# A nanobody against a cupin domain protein

The target is a Cupin type-2 domain-containing protein: MKTKKENRDLNCNFFSDQRGEIYINKFKGIEFNVIFTKAGGYRAGDYHPTEQYSIILKGKIKLTLRQKNKDVSKQYGPNKLIIIPPNTPHLYKFITDTVIVEWLAGHYRAQYYEPYRKIINNQLEN

The starting nanobody, numbered sequentially along its chain: QVQLQESGGGLVQAGGSLRLSCAASGNIFSRQEYGWYRQAPGKEREFVAAIASDGYPEYADSVKGRFTISRDNAKNTVYLQMNSLKPEDTAVYYCASFRGDYWGQGTQVTVSS

A model of the two together, with the target as the first chain:
Amino acid sequence: MKTKKENRDLNCNFFSDQRGEIYINKFKGIEFNVIFTKAGGYRAGDYHPTEQYSIILKGKIKLTLRQKNKDVSKQYGPNKLIIIPPNTPHLYKFITDTVIVEWLAGHYRAQYYEPYRKIINNQLEN
Amino acid sequence: QVQLQESGGGLVQAGGSLRLSCAASGNIFSRQEYGWYRQAPGKEREFVAAIASDGYPEYADSVKGRFTISRDNAKNTVYLQMNSLKPEDTAVYYCASFRGDYWGQGTQVTVSS
Repeated sequence: MKTKKENRDLNCNFFSDQRGEIYINKFKGIEFNVIFTKAGGYRAGDYHPTEQYSIILKGKIKLTLRQKNKDVSKQYGPNKLIIIPPNTPHLYKFITDTVIVEWLAGHYRAQYYEPYRKIINNQLEN
Repeated sequence: QVQLQESGGGLVQAGGSLRLSCAASGNIFSRQEYGWYRQAPGKEREFVAAIASDGYPEYADSVKGRFTISRDNAKNTVYLQMNSLKPEDTAVYYCASFRGDYWGQGTQVTVSS
């Protein structure tokens, strides 16, 4: 059970579940997420109307993108800027325990891509 | 943890209106993005509408001009006003919090011809 204490930092909120935590931060008008995910976890399964930027601080992921009606996968480690184009469904598989900093080229807006959401929902349900 | 509870579903004749409500518990509502999805029997769950923390709305093409999403931060509630309802709008409607992957239990909307 996550504690009932609210985050007292006026610029920080977070969520947690069996995969880890997502900290939502805002600084000078820029909203960004710090994402902690345990190995084996899946996240995202969505797309955004703007570019998404991710930097892995620690760990290794497999990123799958839906492009031109096919899945394209690549592994990423630390110290590389990952850019996901607008309206591109994507799925993260966390190969190791991983810390990511992530933001969008605008306000956070998302739509789920059901084929990838099924993978995530199955993991969250057991 | 966030809990989401939908209400306002029911049976309505084509051309009618319903307003769905999604009550969110927890102490971070004003900084959250919420949306509505729906699932008809035998079909995939599909996007209906979303609203950003600052109130900016987005709609699926199939509902633009008929549905309006809104939020009331004082009441921790998201609304979906559904006008000019059609039989193809029949589905279970789910409220979702995008970043936390929280979903409500759903509310049935049935539109008869």

All structures and changes in binding described here are computed predictions, not measurements.

## The contacts of CDR3 and CDR1

Phe98Glu is predicted to destabilize the complex relative to the starting design, which serves as the reference. In CDR3, Phe98 rests against target Ala110 and Tyr112, and its backbone hydrogen-bonds to Tyr112. The mutant cannot be placed with confidence, so its contacts are unknown, but a carboxylate is plausibly a poor substitute for a ring on this largely nonpolar surface.

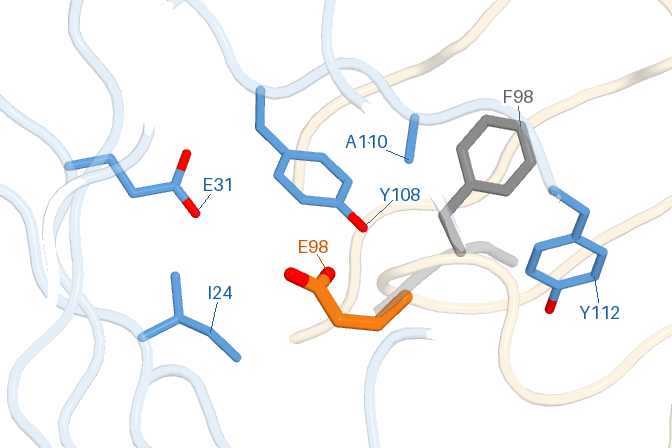
Phe98Glu near target Ala110 and Tyr112, with the old side chain in gray, the new one in orange and target residues in blue. Dashes in these pictures mark polar contacts in a single prediction; the text counts only contacts that most of the models share.

Arg31Trp, in CDR1, is predicted to stabilize the complex and becomes the reference. The arginine lies against target Asn11 and Asn13; the tryptophan keeps both and extends to Cys12, Ile24 and Lys26. Nearby, the backbone of binder Asn27 gains a hydrogen bond to target Asn13. The broad indole probably covers this patch better, and it removes a positive charge from the vicinity of Lys26.

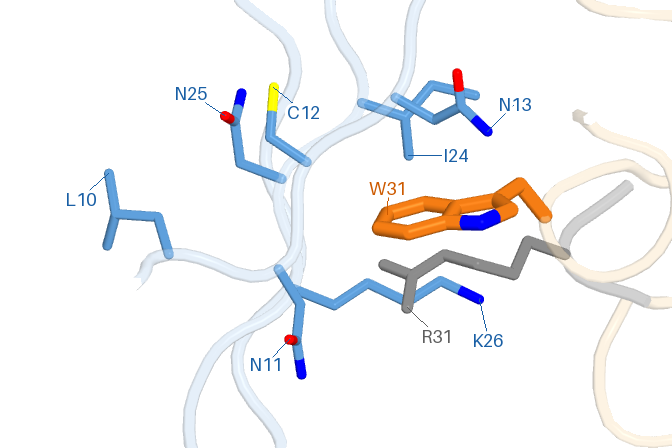
Arg31Trp with target Asn11, Cys12, Asn13, Ile24 and Lys26.

Ser30Asp leaves the predicted stability essentially unchanged and is not retained. Serine and aspartate alike only graze target Lys26. The new negative charge forms no salt bridge, which suggests that merely lying near a lysine is not enough.

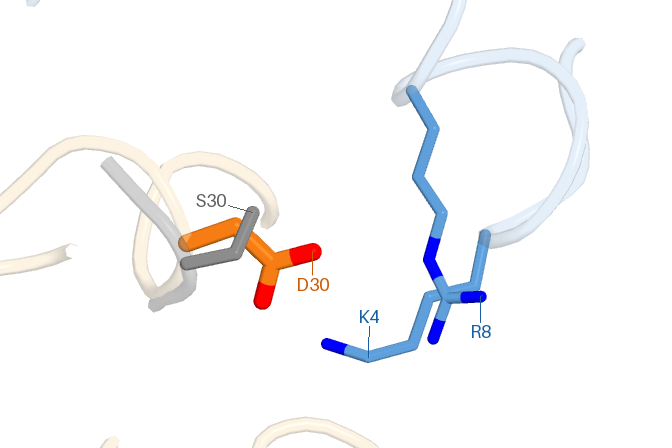
Ser30Asp with target Lys4 and Arg8.

The double mutant Ile28Thr/Arg99Ile is predicted to destabilize the complex. In CDR1, Ile28 touches target Asn13, Phe14 and Phe15, whereas threonine reaches only Phe15. In CDR3, Arg99 lies along target Phe15, Ile24 and Tyr108, forms a salt bridge with target Glu31 and hydrogen-bonds to target Asn33. Isoleucine preserves the Phe15 and Ile24 contacts but has no polar tip. Either loss could be responsible.

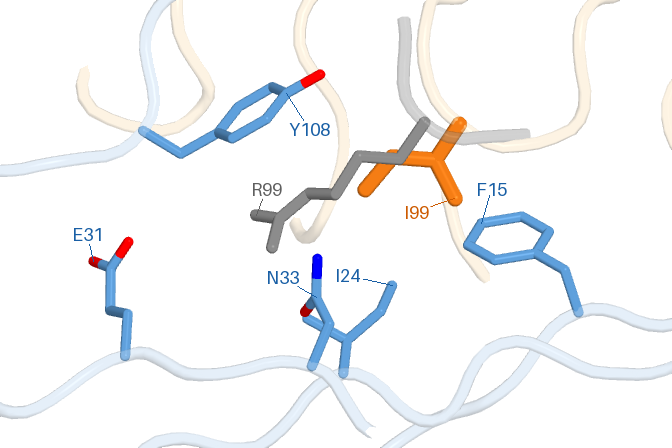
Arg99Ile with target Phe15, Ile24, Glu31, Asn33 and Tyr108.

Destabilization is also predicted for Trp31Ala/Tyr56Gln. Of the patch covered by the indole, alanine retains only target Asn13, and the backbone hydrogen bond from binder Asn27 disappears. In CDR2, position 56 exchanges contact with target Arg109 for contact with His107. The uncovered CDR1 patch is the likelier cause, although the mutations are not separated.

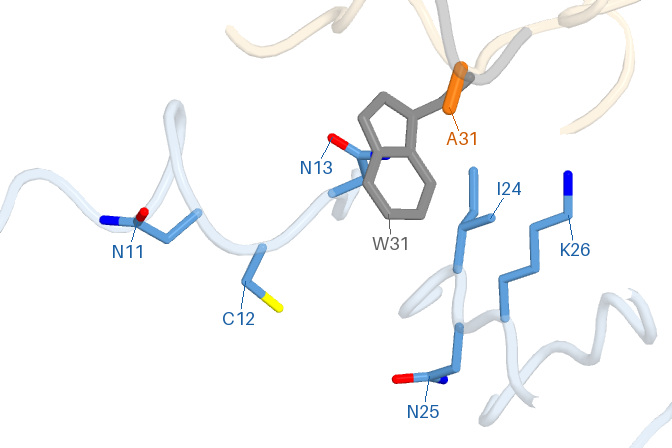
Trp31Ala with target Asn11, Cys12, Asn13, Ile24 and Lys26.

Gly100Ser/Asp101Lys, both in CDR3, is likewise predicted to destabilize the complex. Serine makes fuller contact with target Phe15 than glycine does. Asp101, however, forms salt bridges with target Arg19 and Arg117, and lysine gives up both. It finds a new partner in target Asp46 but brings its positive charge close to Arg117, apparently a poor exchange.

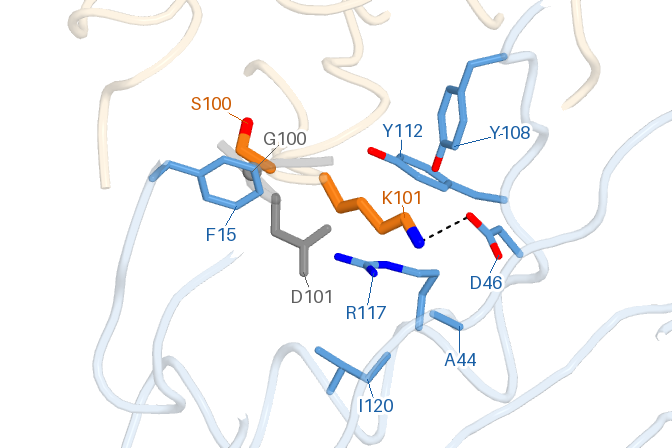
Gly100Ser/Asp101Lys with target Phe15, Asp46, Tyr112 and Arg117.

## The target loop from His107 to Tyr112 and its surroundings

With Ala52Ser/Glu58Tyr, in CDR2, the complex is predicted to be stabilized, and this mutant becomes the reference. Glu58 pairs with target Arg109 in the starting design, but in the Trp31 background it only brushes Arg109 and Gln111. Tyrosine packs against both and hydrogen-bonds to Gln111, while Ser52, like the alanine before it, makes only glancing contact. A ring that can lie along long polar side chains probably explains the gain, though a contribution from the serine cannot be excluded.

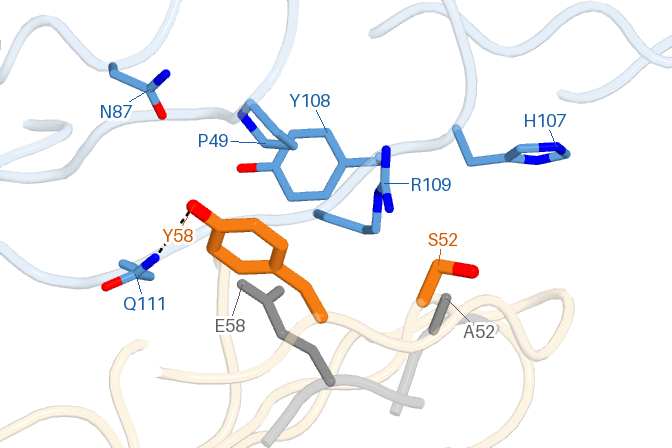
Ala52Ser/Glu58Tyr with target His107, Tyr108, Arg109 and Gln111.

Tyr56Phe/Arg99Asn is predicted to destabilize the complex. Phenylalanine sits against target His107 just as tyrosine now does, so suspicion falls on position 99. Asparagine still touches target Phe15 and hydrogen-bonds to Tyr108, but loses the links to target Ile24, Glu31 and Asn33. Like isoleucine, it seems unable to replace arginine's combination of reach and charge.

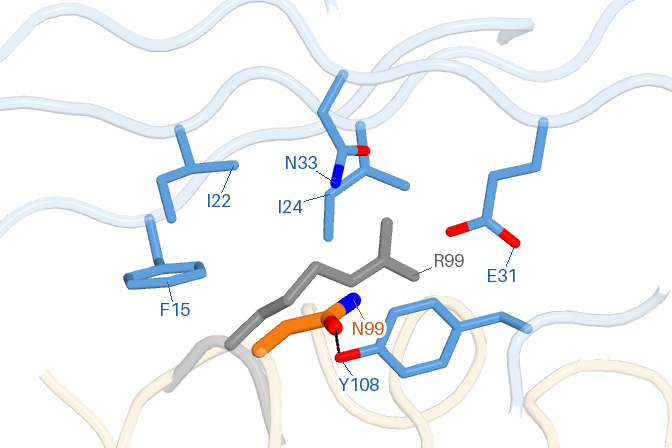
Arg99Asn with target Phe15, Ile24, Glu31, Asn33 and Tyr108.

A large destabilization is predicted for Trp31His/Phe98Ile. In this reference Trp31 also reaches target Leu10, whereas histidine only skims Asn13 and Ile24, so a small ring does not reproduce the indole's coverage. Ile98 keeps target Tyr112 but loses Ala110. Two separate patches thus lose packing at once, and their shares in the outcome are unknown.

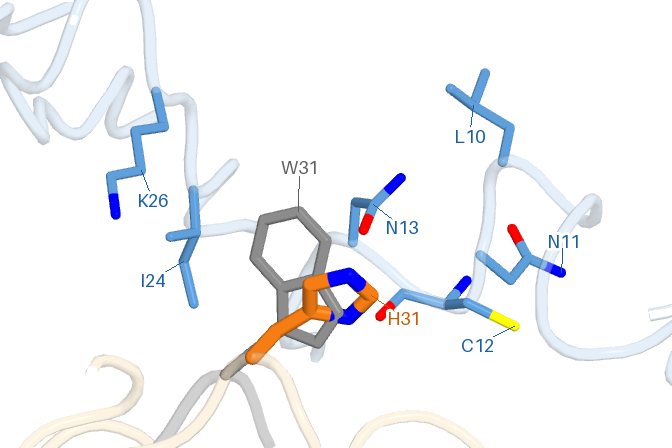
Trp31His with target Leu10, Asn11, Cys12, Asn13, Ile24 and Lys26.

Arg99Met/Asp101Trp is predicted to destabilize the complex strongly. It removes the CDR3 charges that pair with target Glu31, Arg19 and Arg117. No reliable binding arrangement emerges, so the new contacts cannot be described, but the result is consistent with these sites needing complementary charge more than hydrophobic bulk.

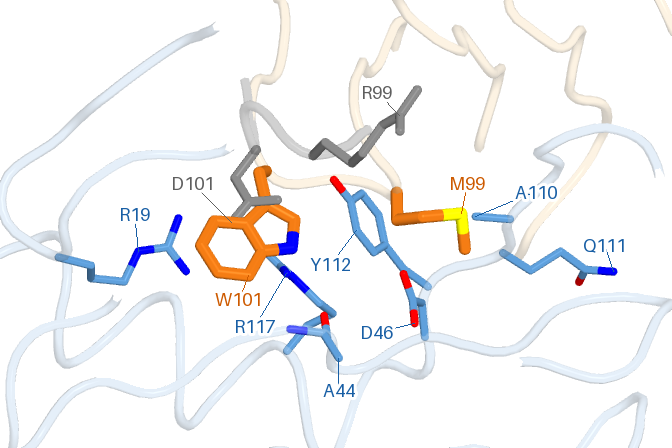
Arg99Met/Asp101Trp, laid onto the reference pose, with target Arg19, Asp46, Tyr112 and Arg117.

For Pro57His/Phe98Asn, the prediction is again a marked destabilization. Neither residue at CDR2 position 57 touches the target consistently, though replacing proline could loosen the loop. Asn98 makes only slight contact with target Tyr108, Ala110 and Tyr112. The nanobody shifts, and its Trp31 loses target Leu10 and Asn11, suggesting that a local change can unsettle a distant patch.

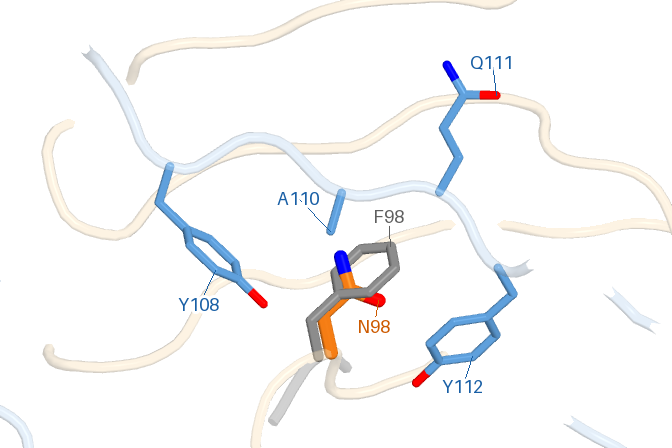
Phe98Asn with target Tyr108, Ala110 and Tyr112.

Ser52Leu/Ser97Gly is predicted to destabilize the complex. Leucine gains packing against target Arg109, but its CDR2 neighbors Ser53 and Asp54 lose hydrogen bonds to target Lys26 and His107. In CDR3, glycine lacks the backbone hydrogen bond that Ser97 makes to target Tyr112. Crowding at position 52 or added flexibility at position 97 may outweigh the new contact.

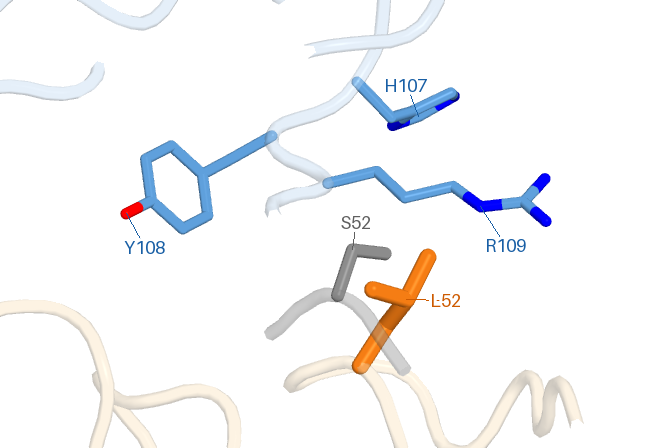
Ser52Leu with target His107, Tyr108 and Arg109.

## The target strands around Phe15 and Glu31

Ile28Pro/Pro57Thr is predicted to destabilize the complex severely. Proline retains target Asn13 but loses Phe14 and Phe15, while position 57 still has no consistent partner. Binder Arg99 and Asp101 also lose hydrogen bonds to target Asn33 and Tyr112. Moving prolines into and out of loops may alter their shapes, which would explain effects so far from the mutated sites.

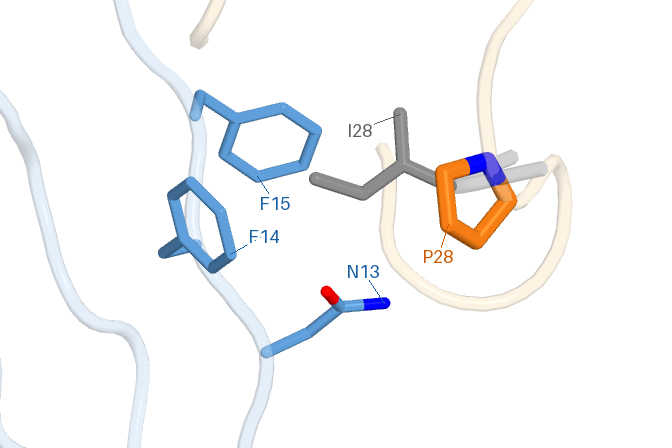
Ile28Pro with target Asn13, Phe14 and Phe15.

On its own, Glu33Pro in CDR1 is predicted to cause a large destabilization. Binder Glu33 sits near the like charge of target Glu31, and proline removes that pairing while keeping contact with target Tyr108. Yet binder Ile28, Trp31 and Arg99 lose target Asn13, Leu10 and Phe15, respectively. Proline restricts the backbone and lacks an amide hydrogen, so distortion probably costs more than the charge relief gains.

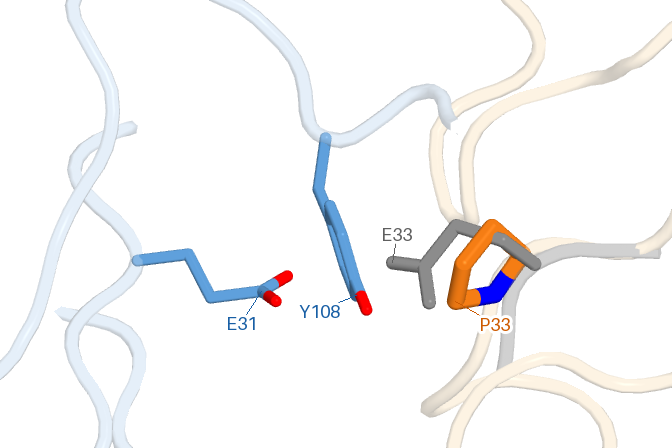
Glu33Pro with target Glu31 and Tyr108.

## The sites at Lys26 and Ala110

Ser53Glu/Phe98Leu is predicted to destabilize the complex considerably. In CDR2, glutamate turns the serine's hydrogen bond with target Lys26 into a salt bridge, but also approaches the negative charge of target Glu31. Leu98 packs against target Tyr112 and makes a backbone hydrogen bond to it, yet, like isoleucine, it loses Ala110. Both repulsion and reduced packing may contribute.

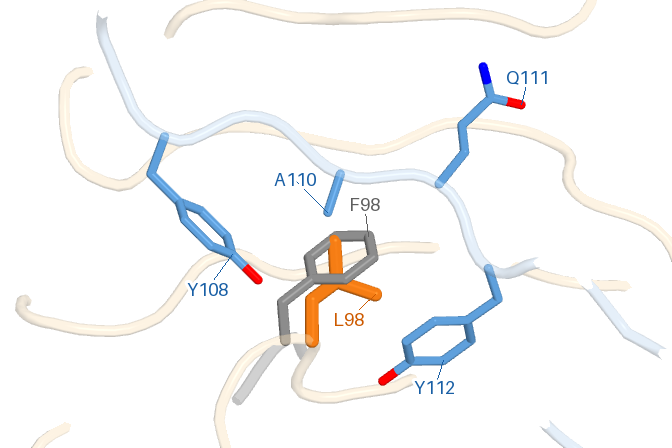
Phe98Leu with target Tyr108, Ala110 and Tyr112.

Phe98Tyr/Gly100Asn is predicted to stabilize the complex greatly and becomes the reference. Tyrosine preserves the ring's packing against target Ala110 and Tyr112 and adds a hydrogen bond to the Ala110 backbone. Asn100, like glycine, hardly touches target Phe15. The gain comes despite binder Ser97 and Asp101 losing hydrogen bonds to target Tyr112. Tyr98 offers the more evident explanation, although it is not tested alone and Asn100 may influence the loop's shape.

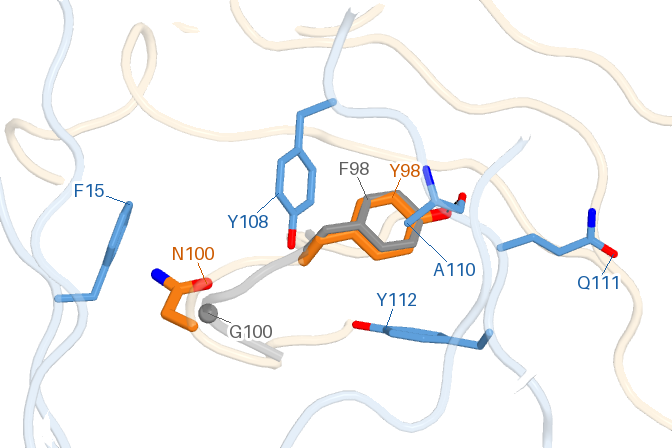
Phe98Tyr/Gly100Asn with target Phe15, Ala110 and Tyr112.

## The interface as a whole

The best design carries Arg31Trp/Ala52Ser/Glu58Tyr/Phe98Tyr/Gly100Asn. Its interface is modelled with confidence, and it is predicted to form a far more stable complex than the starting nanobody.

Its sequence is: QVQLQESGGGLVQAGGSLRLSCAASGNIFSWQEYGWYRQAPGKEREFVAAISSDGYPYYADSVKGRFTISRDNAKNTVYLQMNSLKPEDTAVYYCASYRNDYWGQGTQVTVSS

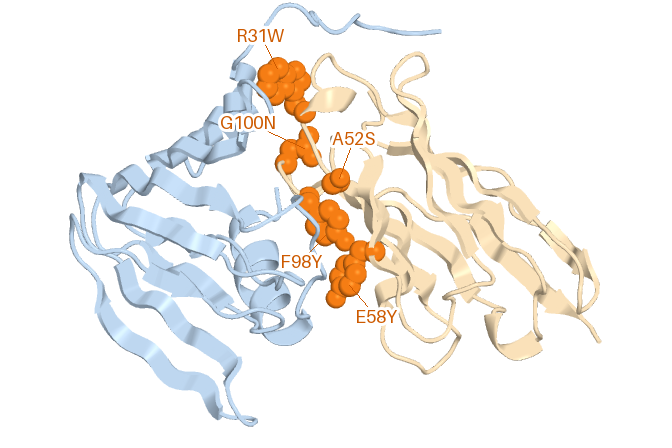
The final complex, with the target in pale blue, the nanobody in pale orange and the side chains that differ from the start as orange spheres.

The predictions favor large aromatic side chains at three binder positions. Tryptophan at 31 spans target Leu10 to Asn13, Ile24 and Lys26. Tyrosine at 58 lies against target Pro49 and Arg109 and hydrogen-bonds to Gln111. Tyrosine at 98 covers target Ala110 and Tyr112, the latter also contacted by framework Tyr37 and Trp103. Of these three choices, only Trp31 is supported by a mutant that isolates it.

They also favor keeping binder Arg99, which combines packing with bonds to target Glu31 and Asn33, and binder Asp101, which pairs with target Arg19 and Arg117. Around these, the preferred design keeps isoleucine at 28 against target Phe15 and small serines at 52 and 53.

The changes to avoid, as far as these mostly paired mutations can show, are smaller residues at 31, nonaromatic residues at 98, loss of charge at 99 or 101, new prolines in CDR1 and replacement of Pro57. A new salt bridge that also approaches a like charge, as at binder positions 53 and 101, brings no predicted advantage in the mutants that carry it.